# Designing a nanobody against a DUF3024 protein

The target is a DUF3024 domain-containing protein from a Gammaproteobacteria bacterium.

Target sequence: MSVSLLALQRARKQLDVFCAQRNRPGSELFCRVEDSSLVLQYNGQSLVRLEPDGTQWRIFWRREDRSWAPWPHLPVCDDIQRVIDELEQAPLHVHWSR

Starting nanobody, numbered sequentially along the chain: EVQLQASGGGLVQAGGSLRLSCAASGSNLRIIFSAWYRQSPGKERELVAKSSSRSTTYADSVKGRFTISNDAAKNTVDLQMNSLKPEDTAVYYCNAFIFRSSGITGAFHFVWGQGTQVTVSS

In silico complex, binder last:
């Protein structure tokens, strides 16, 4: 069964704050709701998926073949902040040039 | 491609020390977490140490003797092994979860290094 609407909205807000703090031209982060899951997009590309499972979230990363694989050391969590802490180490907001 | 190169193994007497190193190849990357595993003949591969953003975990059998550390400038993850015992003899493997940027895109990679043999004689 799906996670409660309040829990989904609460988690969505946490990710929205994370994205808003790091958005800038050329490095756009967005959180999207997709079938009760949350998907973090980087410049329009889906990279992270959070799928509800009871009171917890299953955490996935996007493979190059476009499949979803469990986050290696944090495949399940009950606190979205743990995922946000992991994402802060990734250079999602780094500007790239050709 | 992102690859991991493990090195630093060898033969050492009990009570000695070795330092293993695992280097990520490529540019514009960051190691998000890393781990060392080991496998002895006839046994299952076991976690030795892992390090992530907020935590470091060690197997009980190596706690206090082994230290995992990283060098972000060199994109390496090291395992310092002190007070080695014959039961530490194994092939050691490193493993890392890496984010790499490439132009206007980025991708995660989950990669293993090749094994490096550690042999501790009594």
């Amino acid at each position: 069964m799906s996670v409660s609407l309040l829990a989904l909205q609460r988690a969505r807000k946490q990710l929205d704050v994370f994205c808003a703090q790091r958005n800038r031209p050329g490095s756009e982060l967005f959180c999207r709701v997709e079938d009760s899951s949350l998907v973090l997009q980087y410049n329009g590309q889906s990279l992270v998926r959070l799928e509800p499972d009871g009171t917890q979230w299953r955490i996935f990363w996007r493979r190059e073949d476009r499949s979803w694989a469990p986050w290696p050391h944090l495949p399940v969590c009950d606190d979205i902040q743990r995922v946000i802490d992991e994402l802060e180490q990734a250079p999602l907001h780094v500007h790239w040039s050709r | 491609e992102v690859q991991l190169q493990a090195s630093g193994g060898g033969l050492v007497q009990a009570g000695g020390s070795l330092r293993l190193s695992c280097a990520a190849s490529g540019s514009n990357l960051r190691i998000i977490f890393s781990a060392w595993y080991r496998q002895s003949p006839g046994k299952e591969r076991e976690l030795v140490a892992k390090s992530s953003s907020r935590s470091t975990t060690y197997a009980d059998s190596v706690k206090g003797r082994f230290t995992i550390s990283n060098d972000a400038a060199k994109n390496t993850v090291d395992l310092q092994m002190n007070s080695l015992k014959p039961e530490d003899t194994a092939v050691y493997y490193c493993n890392a979860f890496i984010f790499r940027s490439s132009g206007i895109t980025g991708a995660f990679h989950f990669v293993w290094g090749q094994g490096t043999q550690v042999t501790v004689s009594s």

All structures and binding effects described here are computed predictions, and none has been measured.

## CDR1 and its neighbors

The first variant is I32->L + I104->T. The binder's I32, in CDR1, rests on target A90, while I104, in CDR3, hydrogen-bonds through its backbone to target N43. The calculation favors the pair, making this the parent sequence for the next swaps. L32 now reaches target Q89 as well as A90, and T104 keeps the backbone bond. Leucine may fit the helix surface better, or threonine may suit a polar spot, but their effects are not separated.

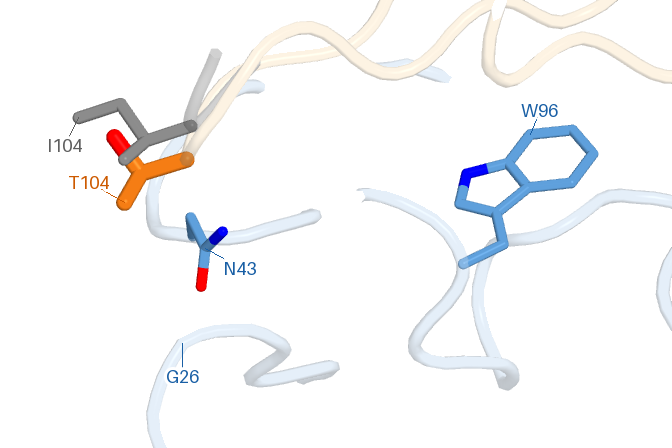
I104->T near target G26, N43 and W96, with the old side chain gray, the new one orange and target residues blue. Each close-up shows one of several predicted models, with close polar atoms joined by dashes; the discussion ignores those that don't recur across predictions.

F33->I replaces a CDR1 ring that lies against target H73. This swap is disfavored. I33 touches target P72 and H73, and binder K50 also meets H73, so contact is not simply lost. A flat ring probably suits the histidine better than a branched chain does.

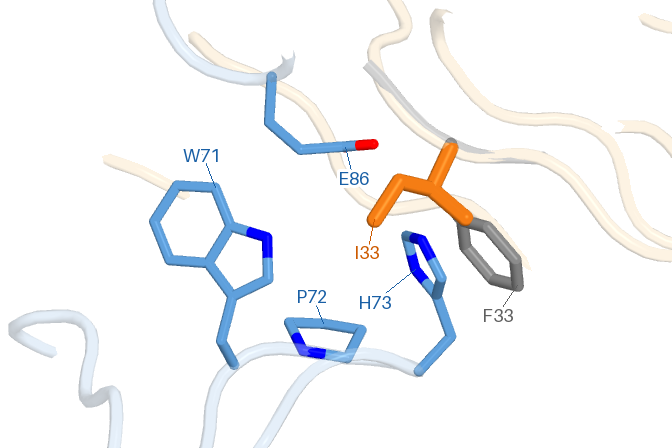
F33->I beside target W71, P72, H73 and E86.

L29->W enlarges a CDR1 residue that only grazes target W96. The calculation is indifferent, and the parent sequence stays. W29 finds no lasting partner, and nearby contacts merely shuffle: binder L32 trades target Q89 for W71, and binder F99 trades P91 for W96. Position 29 seems too peripheral to make use of extra bulk.

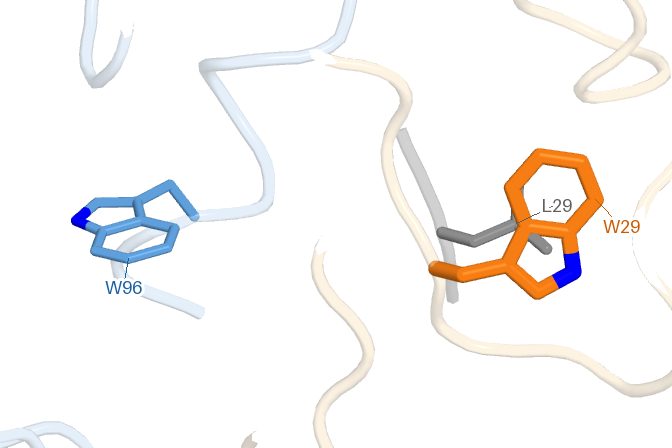
L29->W with target W96.

## The CDR3 aromatics and the surrounding rim

F99->Y + S101->H + F108->S + F110->V changes much of CDR3. F99 contacts target Y42, L47, A90, P91 and L92, and S101 touches W96. F108 lies on target L47, V48, W61 and W71, with F110 against W61 and P72. The variant is strongly disfavored, and the model cannot place it reliably on the target. Stripping two rings from a hydrophobic surface is a plausible cause, though any of the swaps could contribute.

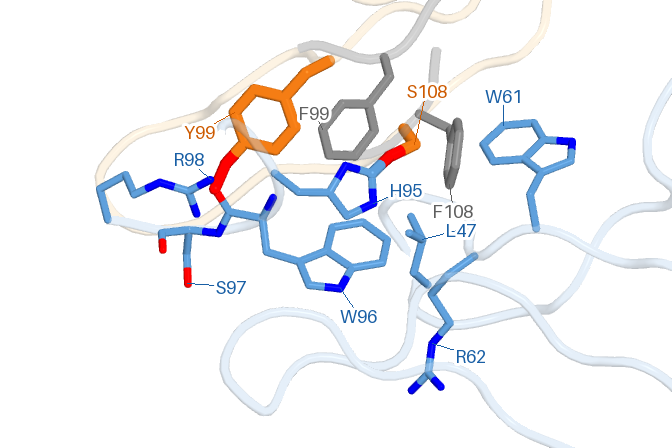
F108->S and F99->Y, with target residues including L47, W61, H95 and W96.

Next comes L29->S + F99->Y + G103->A + H109->L. Apart from the well-packed F99, these binder residues only brush the target: L29 at W96, G103 at Y42 and H109 at E64. The calculation strongly disfavors the set. Y99 keeps target P91 and L92 and hydrogen-bonds to the L92 backbone, but loses Y42, L47 and A90. Binder R30 also leaves P91, while L109 gains contact with E64 and F108 with A90. The added hydroxyl may pull ring 99 out of its hydrophobic seat, although it is not tested alone.

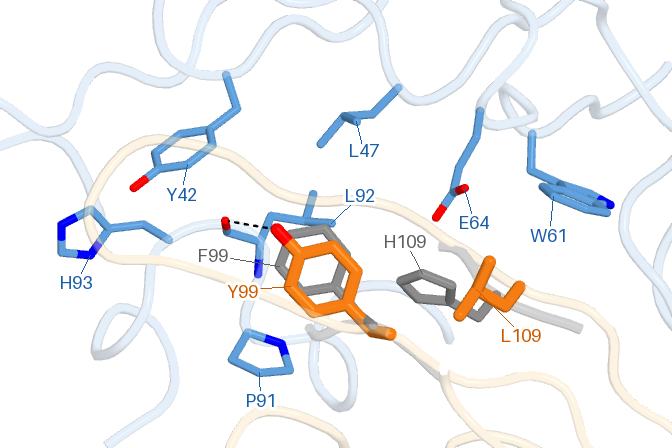
F99->Y and H109->L among target Y42, L47, E64, P91 and L92.

S53->A + T105->S trims a CDR2 residue touching target Q89 and a CDR3 residue touching target Q45. The variant is neither favored nor disfavored, and is not kept. A53 still meets Q89, while S105 only skims Y42 and Q45. Neither the hydroxyl at 53 nor the methyl at 105 appears essential.

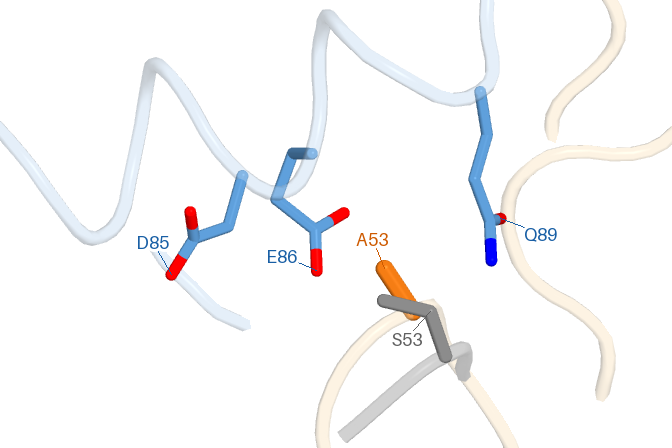
S53->A near target D85, E86 and Q89.

In S52->K + F97->Y + G103->L + F108->Q, two swaps affect residues in faint contact: S52 near target H73, E86 and Q89, and G103 near Y42. The others affect F97, which sits on target W61, W71 and P72, and its neighbor on the tryptophans, F108. The result is heavily disfavored, with no dependable binding geometry. Polar groups probably fit this hydrophobic patch poorly, though crowding at 52 or 103 could also matter.

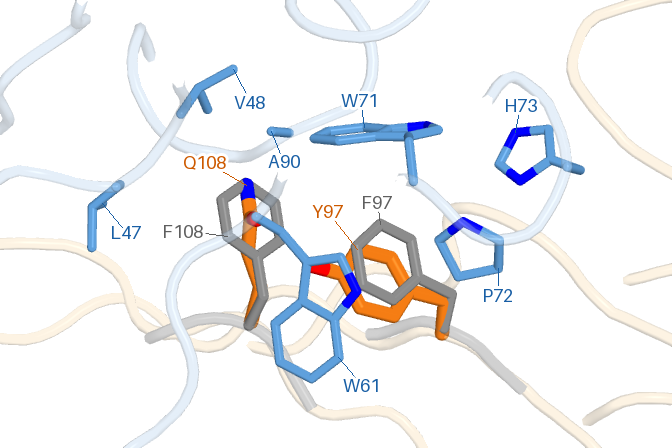
F108->Q and F97->Y laid onto the parent's pose, with target L47, V48, W61, W71 and P72.

L29->I + F110->Y alters the binder's light touch on target W96 and its ring against target W61 and P72. The calculation sees little difference, so the parent sequence stands. I29 has no steady partner and binder R30 loses W96, but Y110 retains both of its contacts. Position 110 apparently has room for a hydroxyl when the ring remains.

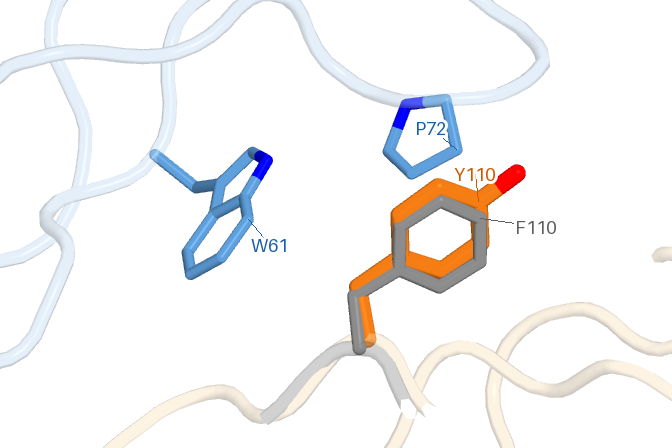
F110->Y against target W61 and P72.

## CDR2 and the surface around target H73

R54->L + F97->W replaces the CDR2 arginine that forms a salt bridge with target D85, along with the ring on target W61, W71 and P72. This pair is strongly disfavored by the calculation. L54 touches E86 instead, with no charge to offer. W97 keeps the old contacts and adds H73, and binder H109 settles against E64. The lost salt bridge, an oversized ring or both could be responsible; extra contacts do not guarantee a better fit.

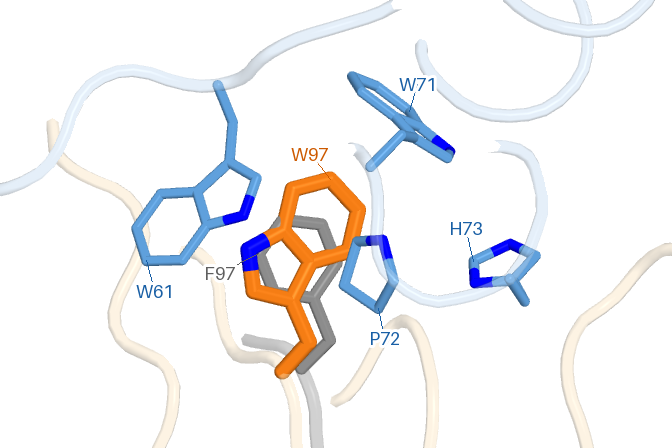
F97->W with target W61, W71, P72 and H73.

L32->I + F33->Y revisits CDR1, where L32 touches target Q89 and A90 and F33 touches H73. The prediction is essentially unchanged, and neither swap carries forward. I32 contacts E86 and A90, and Y33 stays on H73. This fits a preference for a ring at 33, and suggests that 32 accepts either aliphatic shape.

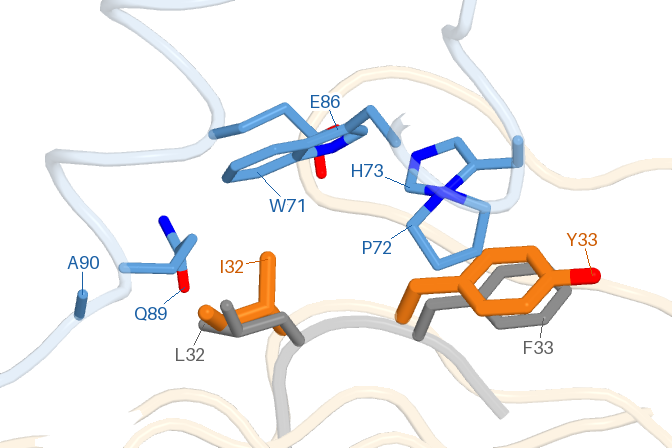
L32->I and F33->Y near target H73, E86, Q89 and A90.

## CDR3 along target Y42, Q45 and E64

S101->V changes a small polar CDR3 residue resting on target W96. The calculation favors it, and it joins the parent sequence. V101 packs against target Y42 as well as W96, and binder T104 gains a backbone hydrogen bond to Q45. Binder L32 also shifts from Q89 to W71. The gain belongs to this swap alone, probably because valine offers the aromatic rings a nonpolar surface and helps position the loop.

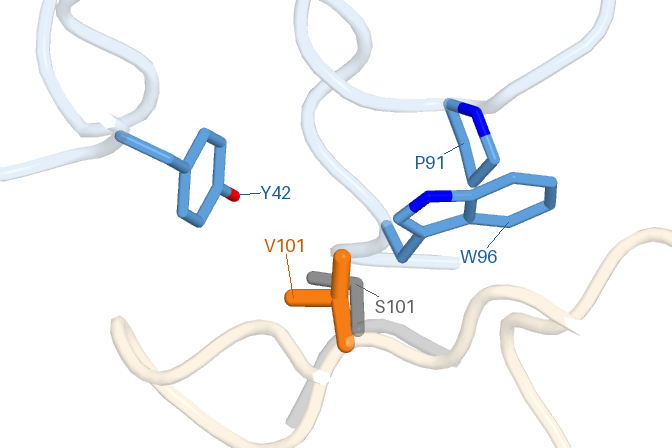
S101->V with target Y42, P91 and W96.

S52->N + T105->R + H109->Y + F110->Y spans CDR2 and CDR3. S52 is barely in reach of target H73, and H109 of W61 and E64, while T105 contacts Q45 and F110 contacts W61 and P72. This combination is favored and becomes the parent sequence. N52 hydrogen-bonds to target H73 and E86, and Y109 both packs against E64 and hydrogen-bonds to it. R105 and Y110 keep their predecessors' partners. Longer polar side chains reaching new partners offer a likely explanation, but no swap can be credited individually.

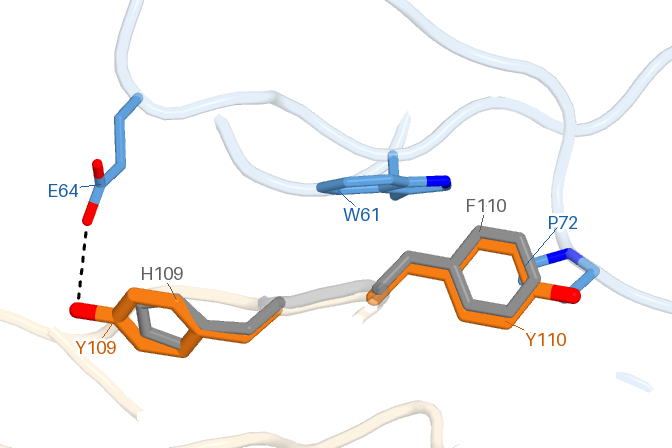
F110->Y and H109->Y beside target W61, E64 and P72.

V101->S + R105->T restores two starting residues, where V101 now sits on target Y42 and R105 on Q45. The calculation disfavors this reversal. T105 still contacts Q45, but S101 hardly reaches Y42. That agrees with the earlier benefit of valine alone, and leaves the arginine's contribution unresolved.

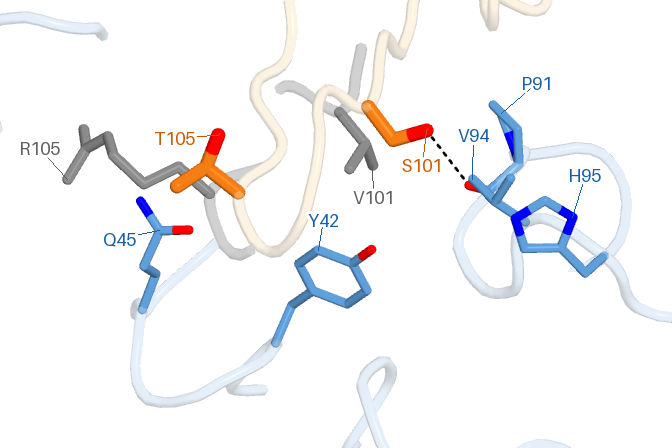
V101->S and R105->T near target Y42, Q45 and P91.

## The patch around target W61 and W71

L29->I + F108->A pairs a swap at a residue that just grazes target V94 with one at the ring covering target L47, V48, W61 and W71. It is sharply disfavored, and no convincing complex emerges. Since I29 was tolerated in an earlier variant, F108->A is the likely cause. A methyl group cannot cover the surface that a phenyl ring does.

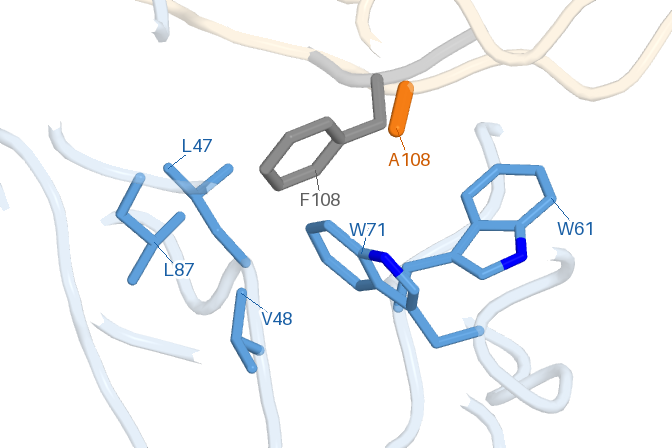
F108->A with target L47, V48, W61, W71 and L87.

F33->L + F97->Y + T104->V + G106->H alters the binder's rings on target H73 and on W61, W71 and P72. It also changes T104, whose backbone bonds to target N43 and Q45, and G106, whose backbone bonds to Q45. The calculation strongly disfavors the variant and leaves its placement uncertain. Disturbed ring packing could explain this, as could a loop that needs glycine's flexibility at 106.

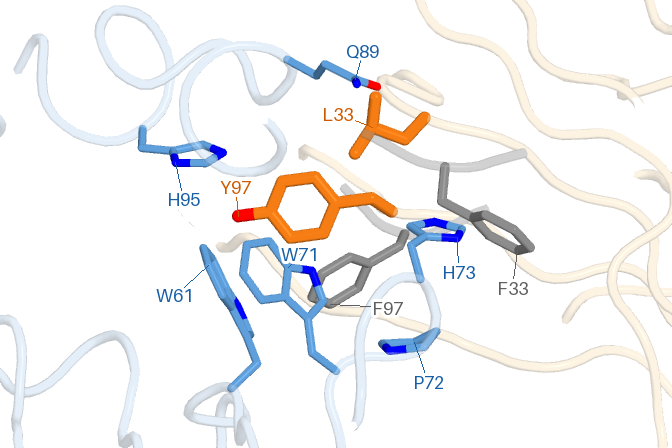
F97->Y and F33->L, with target residues including W61, W71, P72 and H73.

F97->L + R105->P + F108->Y + Y110->F changes all three binder rings touching target W61, plus the arginine on target Q45. This too is strongly disfavored, with no trustworthy pose. Phenylalanine at 110 served well in earlier designs, so suspicion falls on the lost ring at 97, the hydroxyl at 108 or a proline constraining the loop.

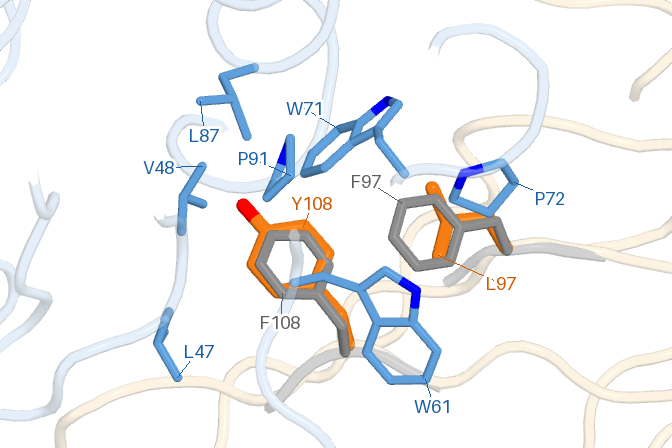
F108->Y and F97->L laid onto the parent's pose, with target L47, V48, W61, W71 and P72.

## What this target wants from a binder

The best design overall carries I32->L + S52->N + S101->V + I104->T + T105->R + H109->Y + F110->Y. The calculation strongly favors it over the start and models its interface with confidence.

Final sequence: EVQLQASGGGLVQAGGSLRLSCAASGSNLRILFSAWYRQSPGKERELVAKSNSRSTTYADSVKGRFTISNDAAKNTVDLQMNSLKPEDTAVYYCNAFIFRVSGTRGAFYYVWGQGTQVTVSS

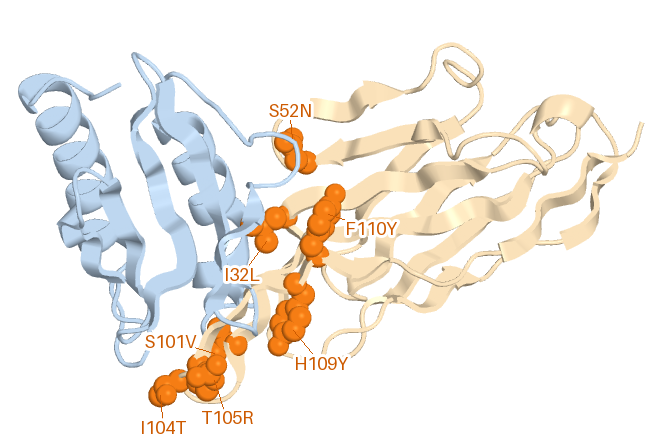
The whole final complex, with the target pale blue, the binder pale orange and side chains that differ from the start as orange spheres.

The predictions favor an aromatic CDR3 core: binder F97 and F108 on the target's W61 and W71 patch, F99 on Y42, L47 and P91, and phenylalanine or tyrosine at 110 on W61 and P72. Every variant changing 97, 99 or 108 is strongly disfavored, though each carries other swaps too. The case is clearest for F108.

Around this core, the predictions favor a ring at binder position 33 against target H73, leucine or isoleucine at 32 by A90, and valine at 101 against Y42. The favored polar rim has binder N52 bonding to target H73 and E86, R54 pairing with D85, and Y109 bonding to E64, though none is tested alone. The binder backbone at 104 and 106 holds target N43 and Q45.

Positions 29 and 53 look permissive. The changes to avoid, as far as the predictions go, are shrinking the core rings, adding polar groups at 97, 99 or 108, and giving up the ring at 33. Removing the charge at 54 or constraining the loop at 105 and 106 also looks risky, on weaker evidence.